The target is the bacterial sulfur reduction protein DsrE.

Target sequence: MAKLVFISTHGPDDVERASLPWALATASLASGHEVHMYLQGPAVELLKKEDGAQGLHHEPFPALDELIELFLEAEGHLYGCAPCLQSRGLTQDDLLDGVKIVGGAAMVDQCLTADKVFTYA

Starting nanobody, numbered sequentially along the chain: DVQLQASGGGSVQAGGSLRLSCVASQNFTSGFVKGWYRQVPGSQRERVALIFRKKTKFAGSVEGRFTISRDNAKNSIYLQMNNLKPEDSAVYYCRAFEFAEYWGQGTQVTVSS

All structures and outcomes are computed predictions, with nothing measured in the laboratory.

## Design 1

S30P/K57F/F97I/F99L, placed in the starting nanobody, appears favorable to predicted binding. In CDR3, I97 keeps target P62 but releases L67 and L70, while L99 keeps target A23 and L24 but releases L20 and F61. Binder F57 rests against target E73 without lysine's salt bridges, and P30 gives up a hydrogen bond to target S31. Binder R47 trades target E66 for E73, and binder K55 pairs with target E75. No single change can be credited, and all four enter the baseline.

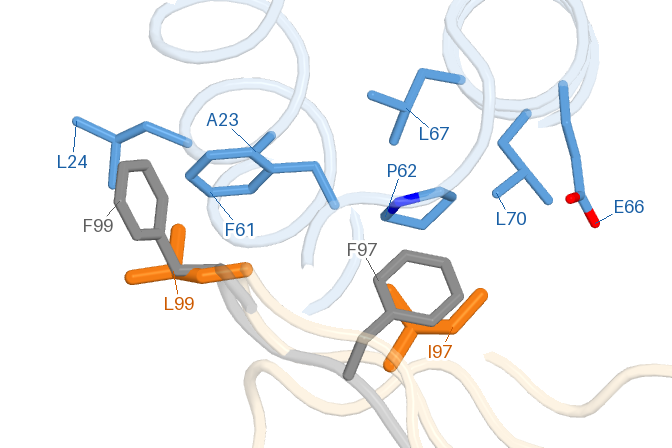
F99L and F97I near target A23, L24, P62 and L70, with old side chains gray, new ones orange and target residues blue. The close-ups each come from a single predicted structure, whose polar contacts are dashed; a bond that most other predictions lack is treated as absent in the text.

## Design 2

For G31L/F52S/L99M/E101Q, the predicted consequence is much weaker binding. Binder S52 loses the ring's packing against target L70 and A74, and L31 makes no lasting contact. Binder M99 preserves leucine's contacts, and Q101 adds hydrogen bonds to target E59 and F61. The lost nonpolar packing plausibly outweighs these additions, and the baseline stands.

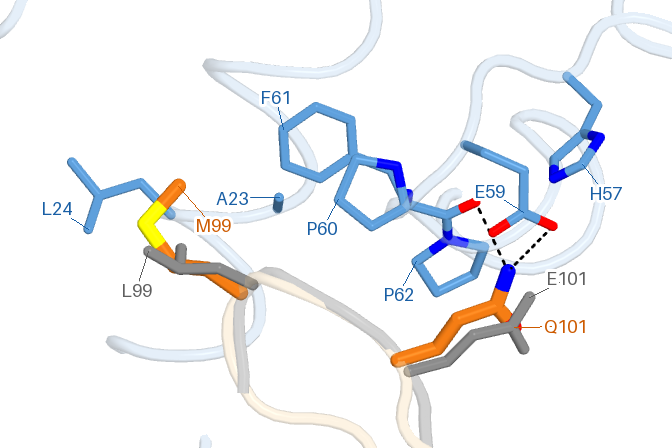
E101Q and L99M near target A23, L24 and E59 through P62.

## Design 3

Given R53G, binding is expected to improve. The arginine only grazes target A30 and S31, so little is sacrificed. With glycine beside it, binder F52 gains packing against target T26 and L29, suggesting that removing the side chain lets the ring settle onto the helix. R53G joins the baseline.

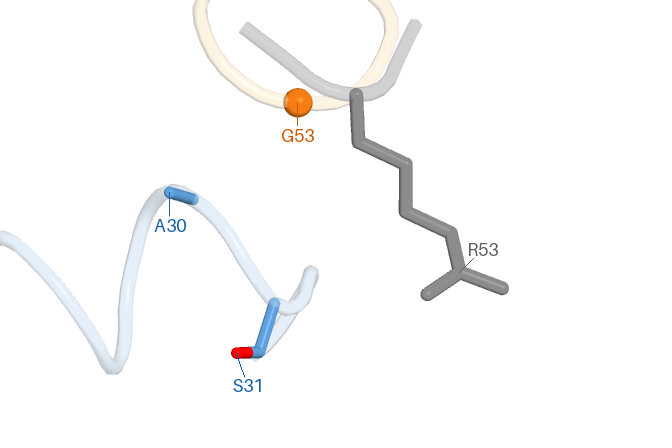
R53G beside target A30 and S31.

## Design 4

R95N gives a loss of predicted affinity. The short, neutral asparagine cannot replace arginine's salt bridge to target E66. Binder R47 regains a bridge to target E69, apparently without compensating, and R95 is retained.

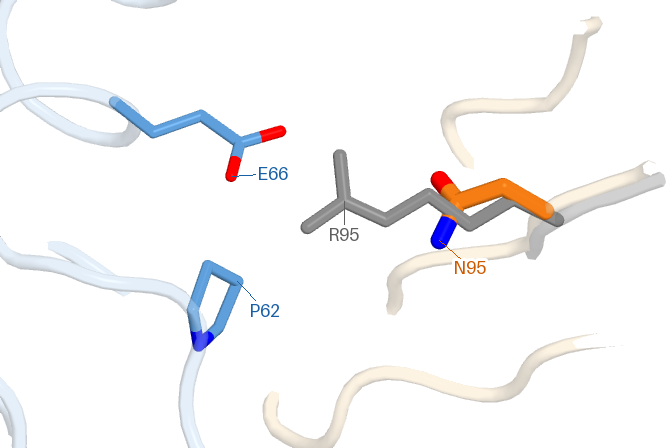
R95N near target P62 and E66.

## Design 5

With G53L installed, the nanobody is predicted to be an inferior binder. Leucine only brushes target L29, A30 and G32, while binder F52 loses its packing against target T26, L29 and L70. As with arginine, bulk here seems to unseat the neighboring ring. Glycine stays.

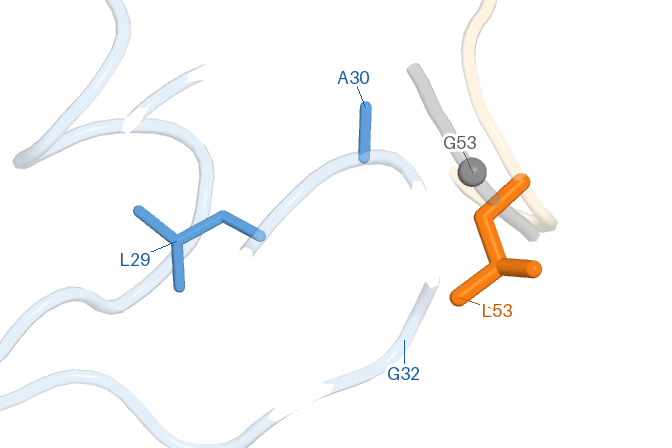
G53L beside target L29, A30 and G32.

## Design 6

G31I/K55A/F57H/L99T, placed in the baseline, appears highly unfavorable to modelled binding. The binder loses the G31 backbone hydrogen bond to target S31 and the K55 salt bridge to target E75. Its H57 and T99 only skim surfaces, at target E73 and A23 respectively, that their more hydrophobic predecessors cover. Any of these losses may contribute, and no change is kept.

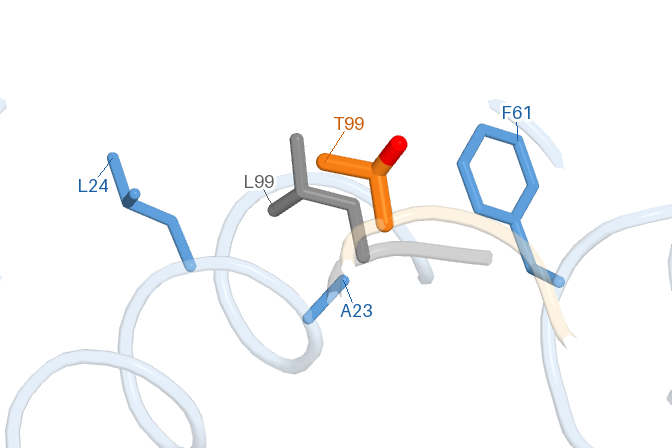
L99T near target A23, L24 and F61.

## Design 7

In the case of I97R/E101N, computed binding worsens sharply. Both binder positions still contact target P62, R97 adds hydrogen bonds to target T26 and the A23 backbone, and N101 removes a negative charge near target E66. These contacts do not explain the decline, although confining a charged arginine in largely nonpolar surroundings could be costly. Neither change is adopted.

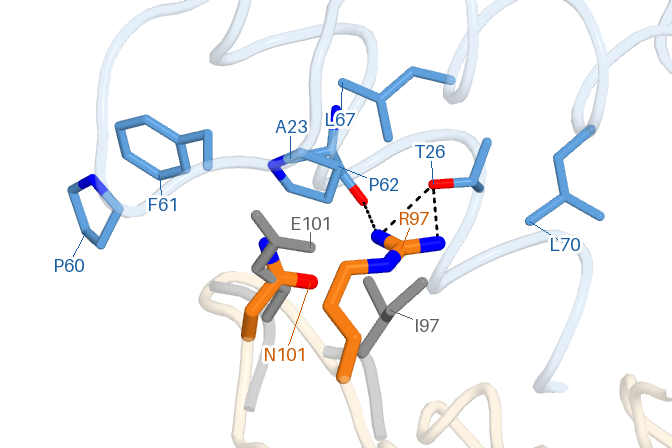
E101N and I97R near target A23, T26, P60 and P62.

## Design 8

Given G53W/I97W, expected binding is greatly diminished. Both tryptophans add contacts, W53 with target A30, S31 and G32, and W97 with target L67 and L70. Added contact evidently need not mean a better fit. Crowding at binder position 53 would agree with G53L, but the two changes are not separated. The baseline is unchanged.

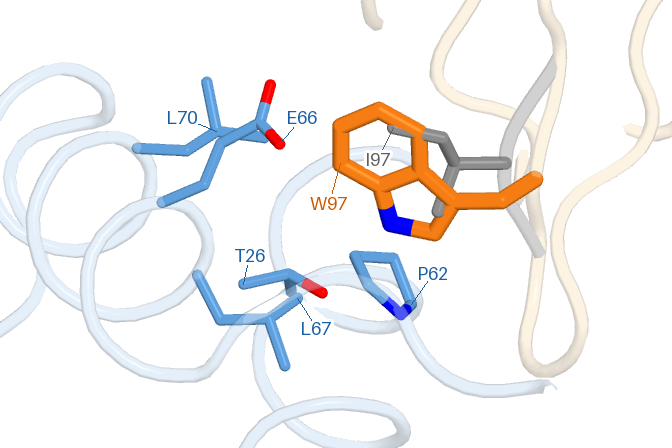
I97W among target T26, P62, E66, L67 and L70.

## Design 9

F32Y/F52K/F57Y/R95V produces a large loss of predicted affinity. The nanobody cannot be placed reliably on the target, so its new contacts are unknown. Likely liabilities are a lysine replacing the ring that covers target L29, A30, L70 and A74, and a valine unable to pair with target E66. The design is set aside.

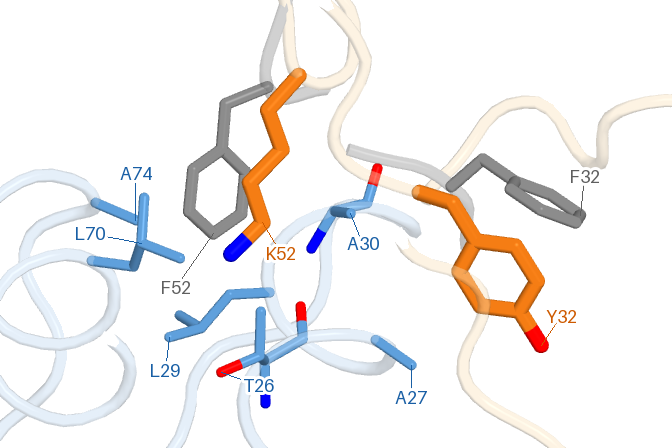
F52K and F32Y, laid onto the baseline pose, near target T26, L29, A30, L70 and A74.

## Design 10

With G31E/F32R/F52L/L99H installed, the nanobody is modelled as a far poorer binder. No dependable binding geometry emerges. In the baseline, binder G31 hydrogen-bonds to target S31, while binder F52 and L99 cover mostly nonpolar helical surfaces. Added polarity and a smaller residue at 52 may disrupt that fit. None of the changes is carried forward.

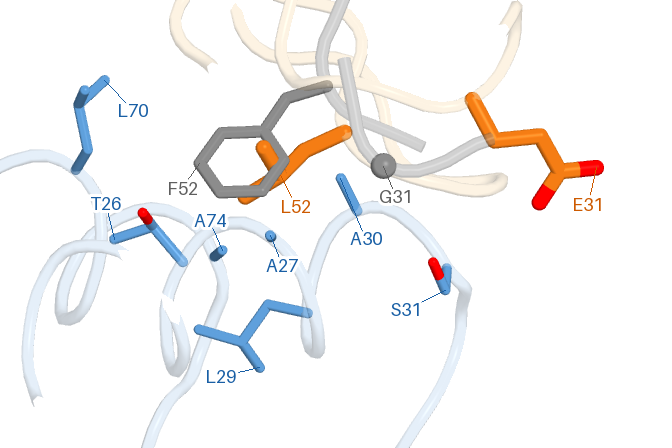
F52L and G31E near target A27, A30, S31, L70 and A74.

## Design 11

F32M/V33I/L50V/L99A seems strongly unfavorable to predicted binding. Binder A99 loses leucine's packing against target A23 and L24, and V50 loses a light contact with target L70, while binder M32 and I33 remain marginal. Shortening residue 99 is a plausible cause, though it is not isolated. The baseline holds.

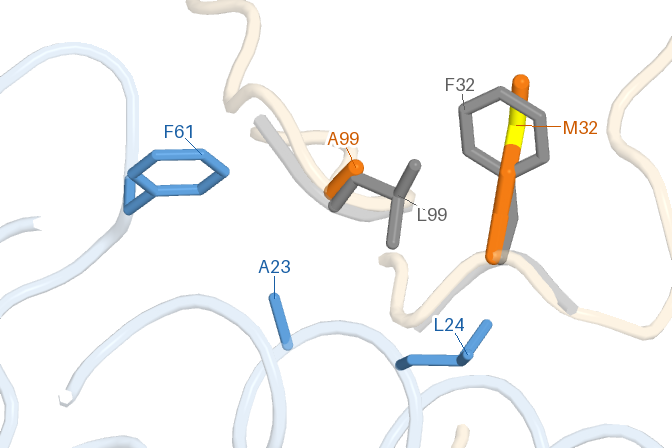
L99A and F32M, shown with target A23, L24 and F61.

## Design 12

For P30D/F32L, the computed result is weaker binding. Binder D30 lacks proline's packing against target S31, and L32 loses a glancing contact with target A30. Proline may also help hold CDR1 in shape, but either change could be responsible. Both are discarded.

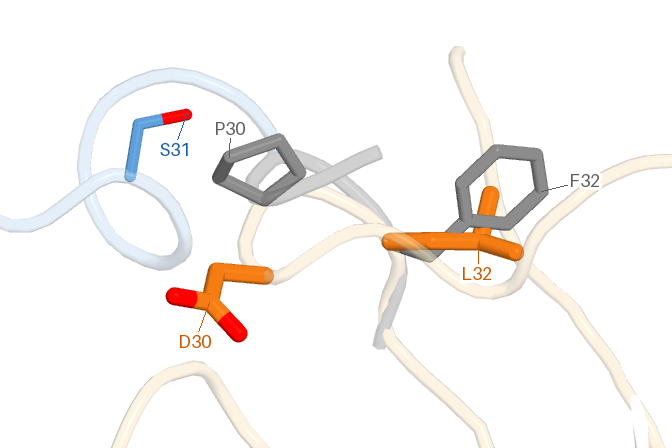
P30D and F32L near target S31.

## Design 13

Given T56L/E101D, improved binding is expected. Binder position 56 has no persistent target contact before or after. D101, like glutamate, forms a backbone hydrogen bond with target P60, lies against P62 and sits near the like-charged E66. The contacts therefore leave the gain unexplained. Both changes enter the baseline.

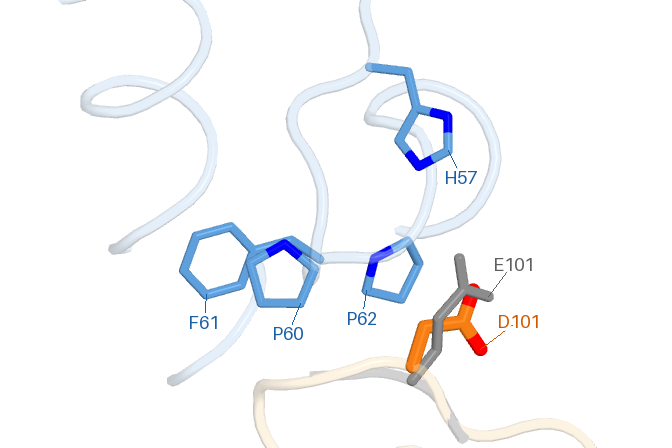
E101D near target H57, P60, F61 and P62.

## Design 14

F58Y leaves predicted affinity about level. Neither ring engages the target steadily, consistent with the added hydroxyl having little effect. The baseline keeps F58 at this step.

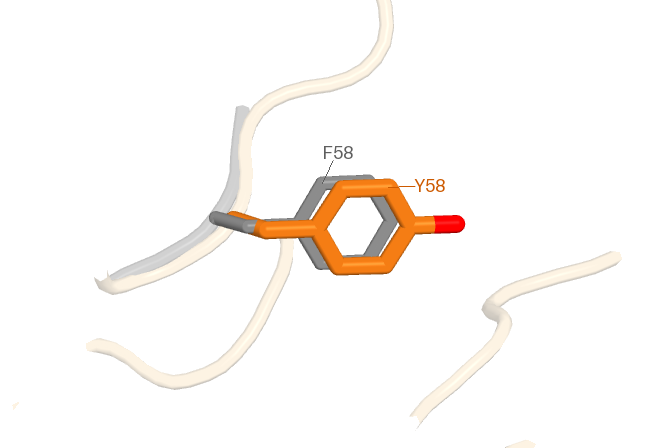
F58Y, with no target residue close enough to be drawn.

## Design 15

With F32Y/F52W/I97T/D101E installed, the nanobody is predicted to bind much less well. Binder W52 keeps target A30, L70 and A74 but loses T26 and L29, so the larger ring may fit less closely. Binder Y32 loses a faint contact, T97 offers target P62 a more polar partner, and E101 reverses part of design 13. Their contributions cannot be separated, and none is retained.

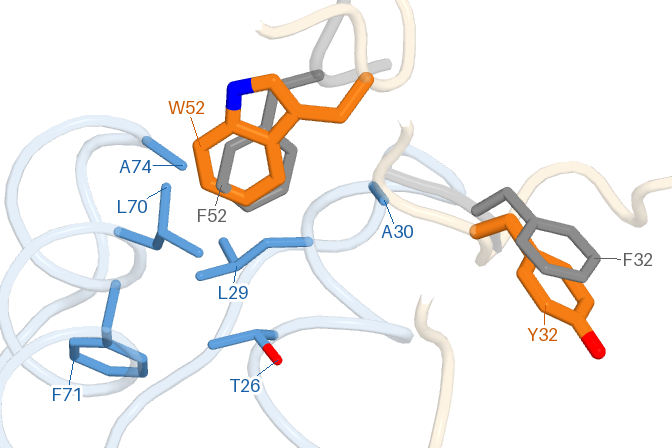
F52W and F32Y near target T26, L29, A30, L70 and A74.

## Design 16

E98F, placed in the baseline, seems inconsequential for predicted binding. Phenylalanine packs against target A27, which glutamate only grazes, but covering this small side chain apparently adds little. E98 stays.

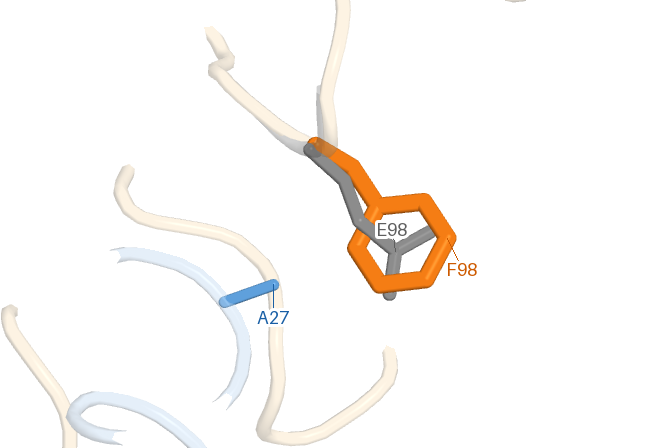
E98F beside target A27.

## Design 17

In the case of K34L/F58Y, modelled binding improves. Because F58Y alone is neutral on the same baseline, K34L is the likely source, by itself or together with the tyrosine. Neither position contacts the target steadily, so the effect may be indirect, perhaps through the nanobody's own packing. Both changes are carried forward.

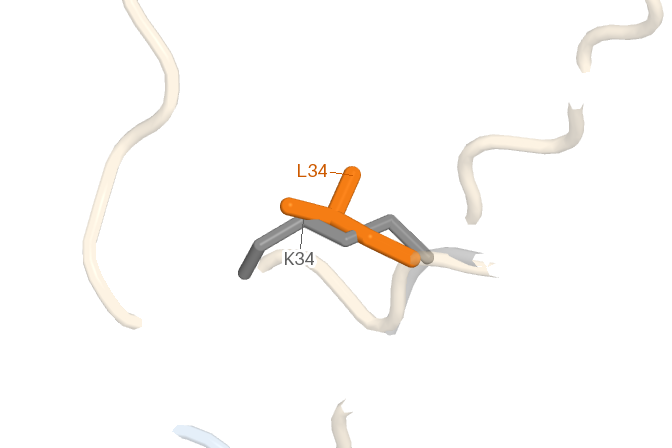
K34L, with no target residue near enough to be shown.

## Design 18

Given G31I/L99Y, binding is expected to be greatly diminished. Binder I31 loses glycine's backbone hydrogen bond to target S31, while Y99 keeps target A23 and L24 and adds F61. A branched side chain may obstruct the close approach of CDR1, although tyrosine could also be at fault. The baseline stands.

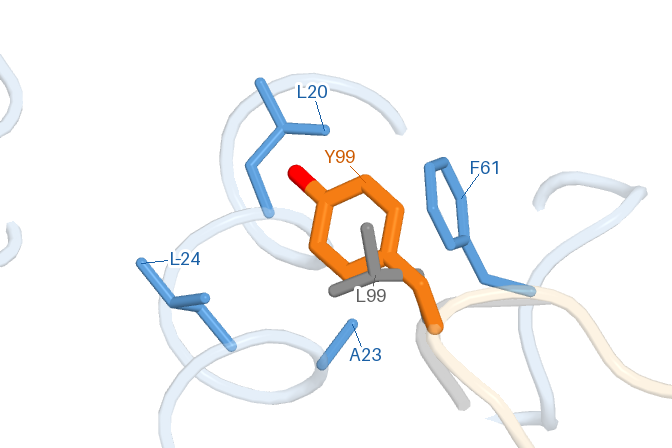
L99Y near target L20, A23, L24 and F61.

## Final design

Design 17 is the best overall. It carries S30P/K34L/R53G/T56L/K57F/F58Y/F97I/F99L/E101D, has a confidently modelled interface and is predicted to bind far better than the starting nanobody.

Final sequence: DVQLQASGGGSVQAGGSLRLSCVASQNFTPGFVLGWYRQVPGSQRERVALIFGKKLFYAGSVEGRFTISRDNAKNSIYLQMNNLKPEDSAVYYCRAIELADYWGQGTQVTVSS

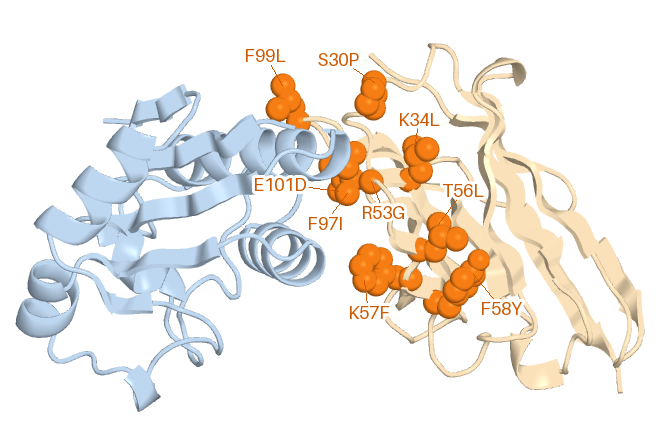
The final complex, with the target pale blue, the binder pale orange and side chains that differ from the start as orange spheres.

## What the predictions favor

The predictions favor closely fitting nonpolar side chains on the target's helices. Binder F52 covers target T26, L29, A30, L70 and A74, and fares best with glycine at binder position 53. Medium-sized aliphatic residues suit CDR3, with L99 against target A23 and L24 and I97 against target P62. Binder P30 and G31 meet target S31, while binder A100 and D101 follow the target's P60–P62 loop, D101 bonding through its backbone.

The target's acidic residues call for positive partners. Binder R95 pairs with target E66, the only one of these bridges probed by a single change, while R47 pairs with target E73 and K55 with target E75. Binder F57 also lies against target E73. Away from the interface, leucine appears preferable to lysine at binder position 34.

The clearest things to avoid in the binder are bulk at 53 and loss of R95. Every design that replaces G31, F52, I97 or L99 is also predicted to bind far worse, although always in combination with other changes. Larger aromatic residues at 53, 97, 98 or 99 add contacts, yet none of the designs that introduce them improves predicted binding.